# Reshaping a nanobody around a target tryptophan

A tryptophan on a short helix lay at the heart of this site, touched by all three binding loops (CDRs) of the starting nanobody. The target was an MmcQ/YjbR family DNA-binding protein from Erysipelothrix.

Target sequence: MKPEKIKQVCLQNKGTVYDFKEEWNAERALVGGKMYLMMGTNKEGDPIVTVKAEPSEGARYREMYPGIITEGYYMNKVHWISIRMDKEVDETLIETLINESYELIFKSLTKKMQTEIK

Starting nanobody: EVQLVESGGGLVQPGGSLRLSCAASGYTVSDLINGWYRQAPGKGREFVAAIFIDGATKYADSVKGRFTISRDNSKNTVYLQMNSLRAEDTAVYYCAAEDIGAGSKIYWGQGTQVTVSS

The two are predicted to dock like this:
Amino acid sequence: MKPEKIKQVCLQNKGTVYDFKEEWNAERALVGGKMYLMMGTNKEGDPIVTVKAEPSEGARYREMYPGIITEGYYMNKVHWISIRMDKEVDETLIETLINESYELIFKSLTKKMQTEIK
Amino acid sequence: EVQLVESGGGLVQPGGSLRLSCAASGYTVSDLINGWYRQAPGKGREFVAAIFIDGATKYADSVKGRFTISRDNSKNTVYLQMNSLRAEDTAVYYCAAEDIGAGSKIYWGQGTQVTVSS
């Protein structure tokens, strides 16, 4: 999936702010001020997208896609996964993972903030 | 309330070393992204180093190989080890903490002066 399409998928989620953090050389998607996606490189310079996942689901995806889906770089390894963007990955899976990350973060917002966004 | 207090600045000769400390309160240093920035006279504030939640680090090109960011979770403290100091490293150094779950707010310390002079 191309980086521009990643941004477009994120922007379809209500209340998304998409920015570039120059200090990290990374793009981010946020909702209610909380990040749900980071796009950049791992320590070897490989392109990755990092998203939040339920711990059991994250573990399952890492087992199914070894070397492609890994523990989240830069983030809590229990709750975050990284997807290698230089590998062949079903685009529907990537969209699902992005949208699930959005929902996890959205549901962690206060009820007032959820109402104001939706 | 997040508070950051820097120490360890001072006057040092070119080629010398300093270790800056940043005592953090109001958060656990392993829960946020911690960093160091600096501001030289007549310049804007520039990124120096960051340590991410998983312990991964990023550095500005101008300091790679000379500076090391680290943290001690038991002391809730972030460090910047500065080796092979140069005149151009002269600046006020600021500790920073970024909470990606709080509107991407950056918390700043008050700064500590580092002067590299022969």
């Amino acid at each position: 999936m191309k980086p521009e399409k990643i941004k477009q998928v994120c922007l379809q989620n209500k209340g998304t702010v998409y920015d570039f953090k120059e200090e990290w050389n990374a793009e981010r998607a946020l909702v209610g001020g909380k990040m749900y996606l980071m796009m950049g490189t791992n320590k070897e310079g490989d392109p990755i997208v990092t998203v939040k996942a339920e711990p059991s689901e994250g573990a399952r995806y890492r087992e199914m896609y070894p070397g492609i889906i890994t523990e989240g770089y830069y983030m809590n390894k229990v709750h975050w996964i990284s997807i290698r963007m230089d590998k062949e990955v079903d685009e529907t899976l990537i969209e699902t993972l992005i949208n699930e990350s959005y929902e996890l973060i959205f549901k962690s917002l206060t009820k007032k903030m959820q109402t104001e966004i939706k | 309330e997040v508070q950051l207090v820097e120490s360890g600045g001072g006057l040092v000769q070119p080629g010398g070393s300093l270790r800056l400390s940043c005592a953090a309160s109001g958060y656990t240093v392993s829960d946020l992204i911690n960093g160091w920035y600096r501001q030289a006279p007549g310049k804007g504030r520039e990124f120096v180093a960051a340590i991410f939640i998983d312990g991964a680090t990023k550095y500005a090109d101008s300091v790679k190989g000379r500076f090391t960011i680290s943290r001690d979770n038991s002391k809730n403290t972030v460090y910047l080890q500065m080796n092979s100091l140069r005149a151009e490293d002269t600046a006020v150094y600021y500790c920073a903490a970024e909470d990606i779950g709080a509107g991407s707010k950056i918390y700043w310390g008050q700064g500590t002066q580092v002067t590299v002079s022969s």

All structures and effects on binding came from computation, not experiment. Numbering is sequential along each chain, with no antibody scheme, making the tryptophan W24. Each variant was built on and compared with the parent, the best design so far. Changes were always in the nanobody.

## F52W + E98V

F52 in CDR2 rested against target W24 and Y74, while E98 in CDR3 touched W24 and formed salt bridges with target K21 and R28. The variant was predicted to bind far worse. It could not be placed reliably, so crowding and lost charge pairing were only possible explanations.

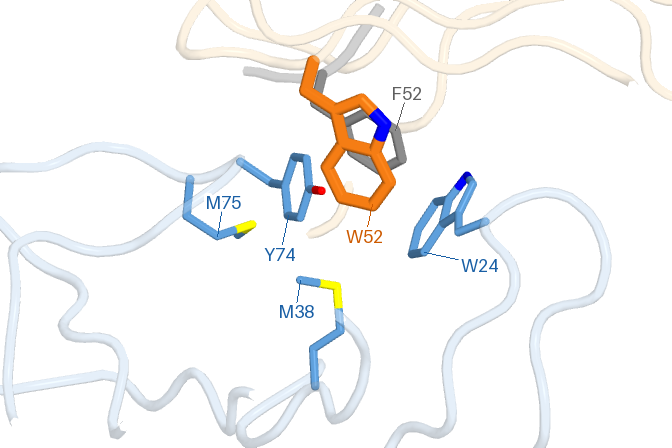
F52W beside target W24 and Y74, with the old side chain gray, the new one orange and target residues blue. Here and below, any dashes link polar atoms that lie close in one sampled model; the text goes by what most predictions agree on, which may be fewer bonds.

## F52Y + S104K

F52 contacted the target's W24 and Y74 rings, and S104 in CDR3 hydrogen-bonded to target R28. This pair came out far behind in the prediction. No dependable structure emerged, but a buried hydroxyl or a lysine near R28 may have been costly.

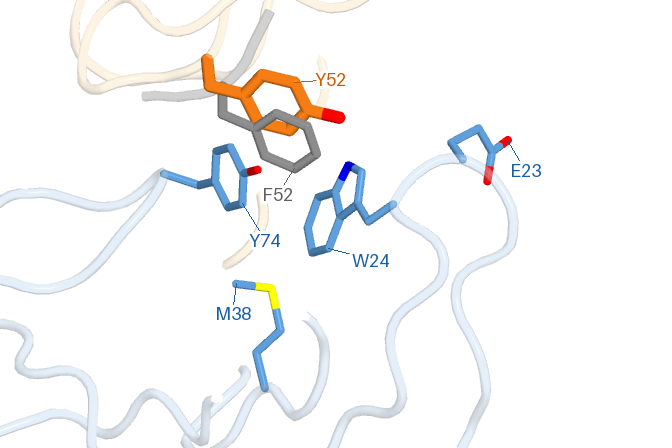
F52Y with target E23, W24, M38 and Y74.

## E98G + I106E

In CDR3, E98 paired with target K21 and R28, whereas I106 only grazed K21. The predicted effect was negative. The binding geometry was uncertain, though glycine could not have kept the salt bridges.

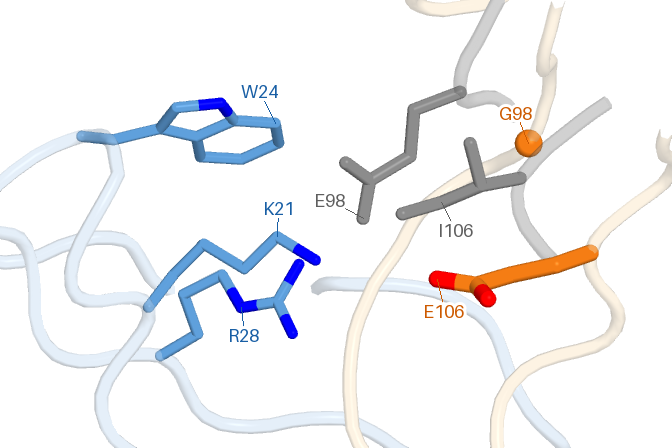
E98G + I106E near target K21, W24 and R28.

## I53V + D54Y

Both CDR2 residues hydrogen-bonded to the backbone of target Y74. I53 also touched target M75, and D54 formed a salt bridge with target K77. The modelled interface deteriorated sharply. With no trustworthy arrangement to inspect, replacing a small acid with a bulky ring was one plausible cause.

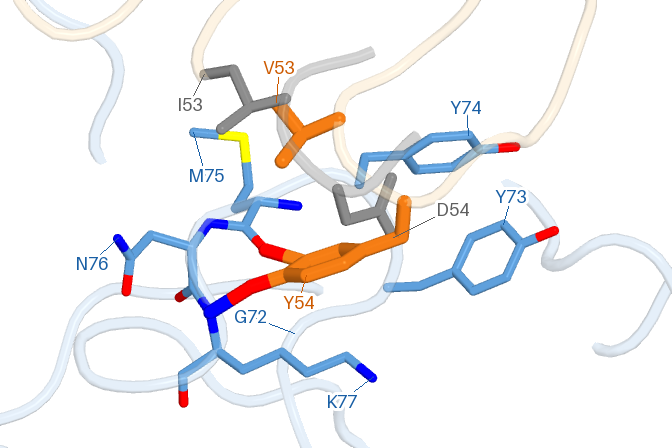
I53V + D54Y along the target loop from G72 to K77.

## I53V + D54I

The same residues, which held the target's Y74 loop, became valine and isoleucine. This variant was far inferior by the score and had no clear placement. Isoleucine lacks aspartate's polar chemistry, but the shared I53V could also have contributed to both losses.

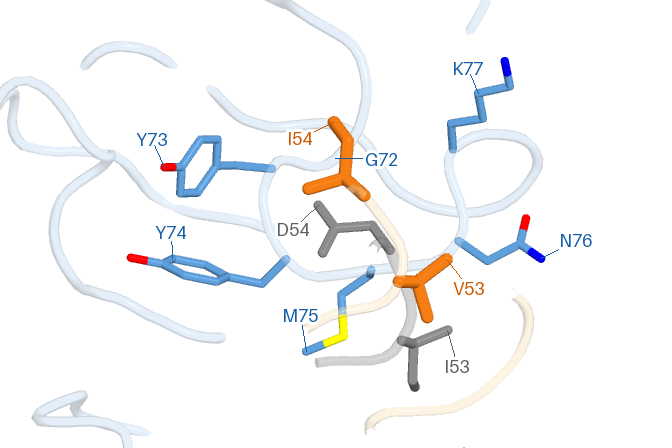
I53V + D54I beside target Y74, M75 and K77.

## I53K + G103H

I53 lay against target M75, and G103 in CDR3 made a backbone hydrogen bond with target G33. Predicted binding was worse, and the complex was poorly defined. A charged lysine may have been a poor neighbour for methionine.

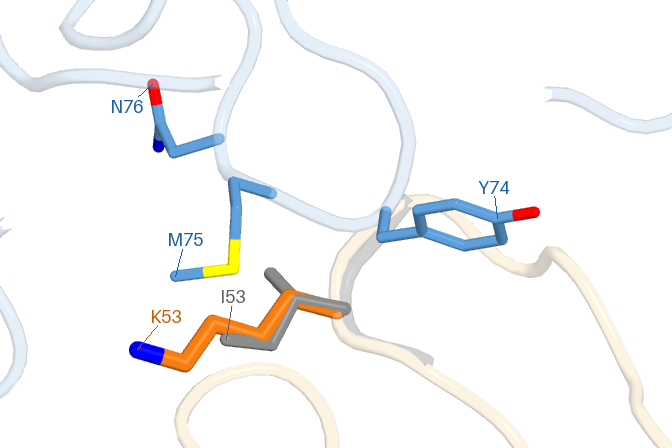
I53K with target Y74, M75 and N76.

## E98D + G103Y

E98 bridged target K21 and R28, while G103 bonded to target G33. The prediction was essentially unchanged, and the parent stayed. D98 kept K21 and W24, and Y103 kept the backbone bond while reaching target M113. That gain may have offset the loss of R28 contacts from nanobody positions 98 and 104.

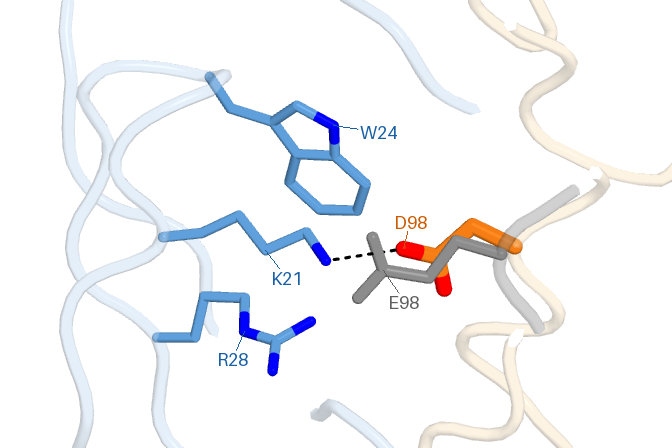
E98D near target K21, W24 and R28.

## K58F + E98T

K58 in CDR2 touched target W24 and Y74 and bonded to the W24 backbone; E98 paired with target K21 and R28. The variant came out behind in the prediction. Its contacts could not be trusted, but removing both charged groups probably sacrificed polar interactions.

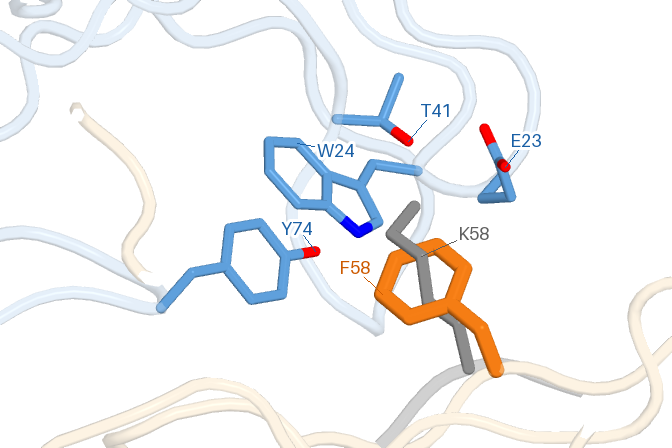
K58F among target E23, W24, T41 and Y74.

## E98R + I100T

E98 faced target K21 and R28, while I100 in CDR3 nestled against target W24, M35 and M75 and bonded to the M35 backbone. The predicted effect was strongly negative. No reliable complex was found; charge repulsion and reduced hydrophobic contact were both reasonable suspects.

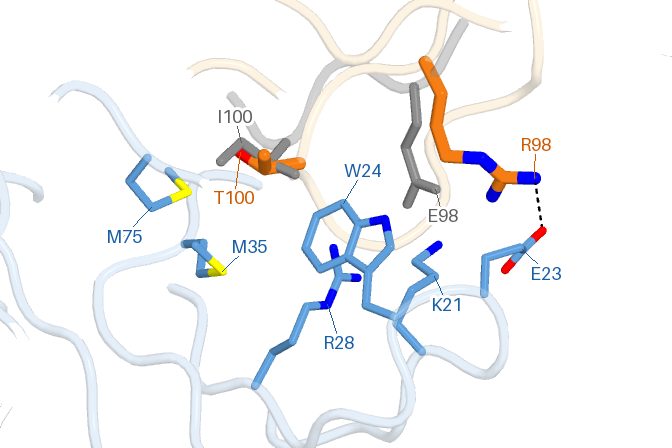
E98R + I100T with target K21, W24, R28, M35 and M75.

## K58R + I100P

K58 and I100 both touched target W24, with I100 also meeting M35 and M75. The modelled interface improved greatly, and this variant became the parent. R58 bonded to the backbone of target E23 instead of W24 and added contact with target N25. P100 kept isoleucine's contacts, although nanobody S104 lost its bond to R28. Arginine's reach and a proline-stiffened loop may each have helped.

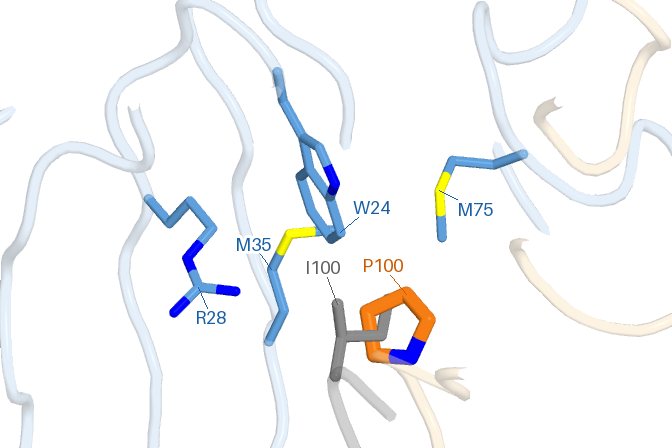
I100P beside target W24, R28, M35 and M75.

## I33T + P100I

I33 in CDR1 touched target W24, and P100 contacted target W24, M35 and M75. The result was far inferior by the score. T33 still met W24, but I100 traded M35 for a backbone bond to target R28, and nanobody R58 lost target N25 and Y74. This suggested that proline helped seat the nanobody, though I33T clouded the comparison.

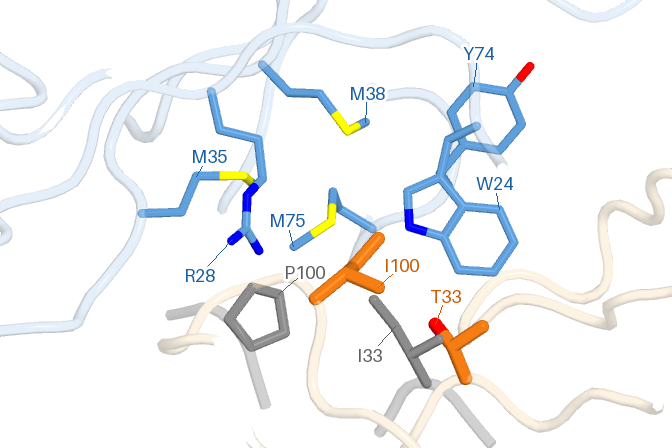
I33T + P100I with target W24, R28, M35 and M75.

## G101E + S104D

In CDR3, G101 only brushed target K34, M35 and I105, while S104 now made a backbone bond with target G33. The variant was predicted to bind better and was carried forward. E101 formed a salt bridge with target K52 and both touched and hydrogen-bonded to target W80. D104 had no stable partner, so E101 seemed the likelier contributor, although the two were not separated.

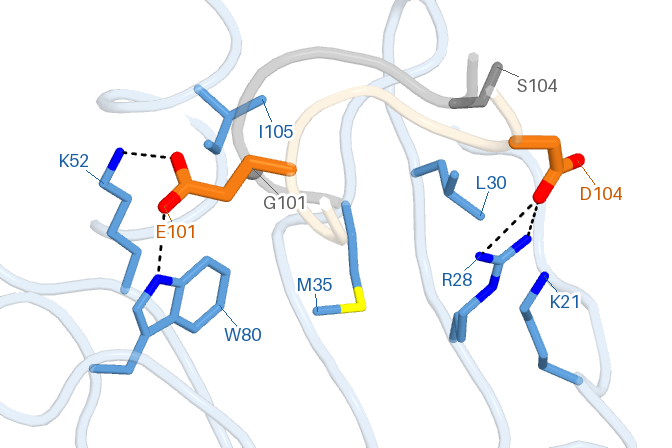
G101E + S104D near target R28, K52, W80 and I105.

## F52M + D54I

F52 sat against target W24 and Y74, and D54 bonded to the Y74 backbone. The prediction put this pair far behind. M52 kept both aromatic neighbours and I54 touched target Y73 and Y74, but nanobody positions 53 and 54 lost their hydrogen bonds to Y74. Nonpolar contact apparently could not replace them.

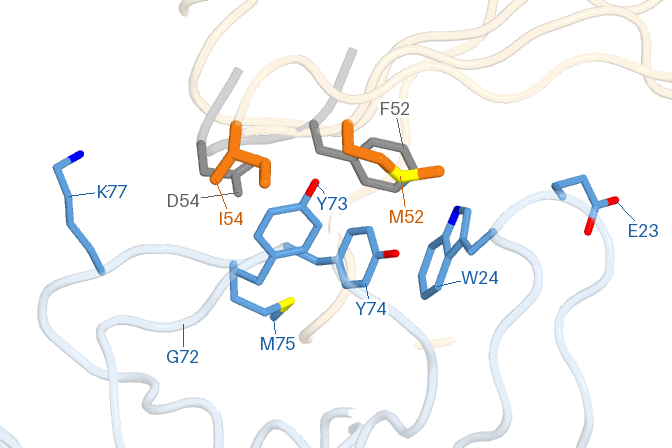
F52M + D54I with target W24, Y73 and Y74.

## A56T + E101K

A56 in CDR2 touched target Y73 and Y74, while E101 engaged target K52 and W80. The modelled interface deteriorated markedly. T56 lost Y73, and K101 merely skimmed target K34. Reversing the charge beside K52 probably contributed.

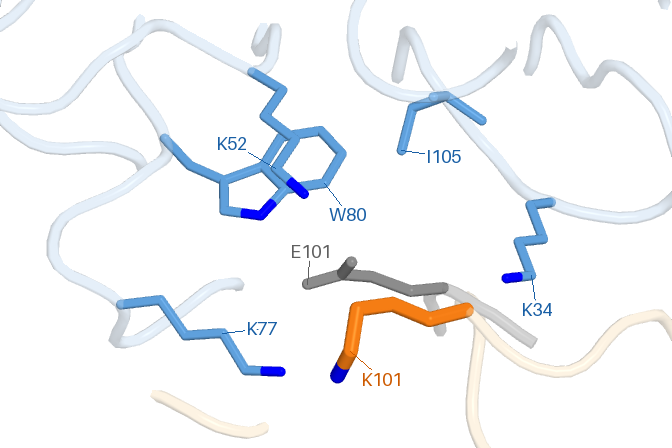
E101K among target K34, K52 and W80.

## I33V + A56V

I33 leaned on target W24, and A56 on target Y73 and Y74. This variant came out ahead in the prediction and became the parent. V33 scarcely reached W24, V56 kept both tyrosines, and nanobody E101 gained target I105 but lost its hydrogen bond to W80. Valine may have fitted the tyrosines more snugly, but the contacts did not clearly explain the gain.

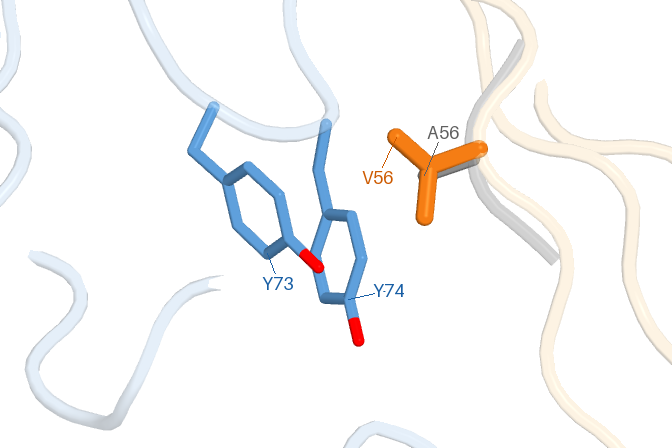
A56V beside target Y73 and Y74.

## R58N + E101L

R58 lay along target E23, W24 and N25; E101 engaged target M35, K52, W80 and I105. Binding was predicted to be much worse. N58 retained only the bond to the E23 backbone, and L101 only the W80 contact. Shorter reach and a missing salt bridge were likely reasons.

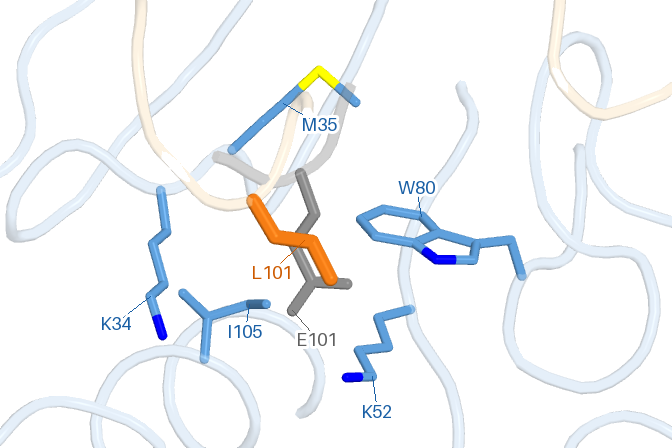
E101L with target M35, K52, W80 and I105.

## D54E + V56D

D54 bonded to the backbone of target Y74, and V56 rested on target Y73 and Y74. The predicted effect was large and negative. E54 kept the bond and touched target K77, while D56 lost Y73. A charge against the rings may have been unfavourable, as may the longer acid at 54.

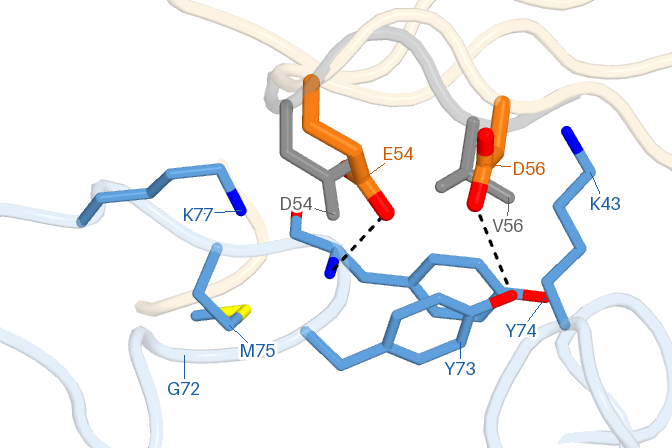
D54E + V56D near target Y73, Y74 and K77.

## F52V + P100F

F52 contacted target W24 and Y74, and P100 contacted target W24 and M75. By the score, the variant was greatly inferior. V52 kept its partners and F100 added target M38 and Y74, yet nanobody R58 lost packing against E23 and N25, and E101 lost I105. The large ring may have shifted the surrounding interface.

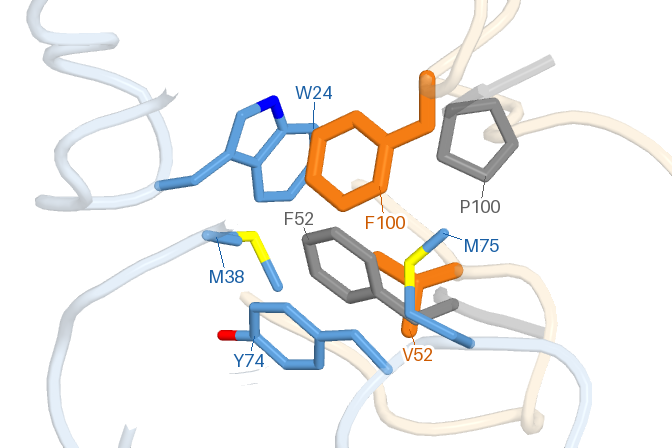
F52V + P100F among target W24, M38, Y74 and M75.

## I33V + A56V + K58R + I100P + G101E + S104D

The best design carried these six changes. It was predicted to bind far better than the starting nanobody, with a confidently modelled interface in which D104 now formed a salt bridge with target R28.

Final nanobody: EVQLVESGGGLVQPGGSLRLSCAASGYTVSDLVNGWYRQAPGKGREFVAAIFIDGVTRYADSVKGRFTISRDNSKNTVYLQMNSLRAEDTAVYYCAAEDPEAGDKIYWGQGTQVTVSS

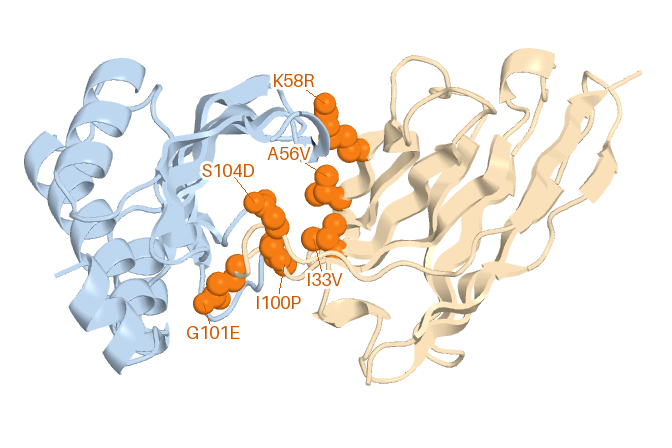
The final complex, with the target pale blue, the nanobody pale orange and side chains that differ from the start as orange spheres.

Because changes came in pairs, preferences at single positions remained inferences. Against target W24, Y73, Y74 and M75, the predictions favored closely fitting nonpolar side chains: F52, I53, V56 and P100. Nanobody I53 and D54 held the Y74 backbone, long R58 spanned target E23 to N25, and framework Y37 and F47 rested against E23. Opposite the target's K21, K52 and R28, the predictions favored acids at nanobody positions 98, 101 and 104, respectively.

They disfavored variants that replaced F52 or D54, removed the negative charge at 98 or 101, put a charge at 53 or 56, or gave up R58 or P100. Overall, the predictions favored a compact hydrophobic centre around the tryptophan, intact hydrogen bonds to the target's backbone, and acids facing its nearby positive charges.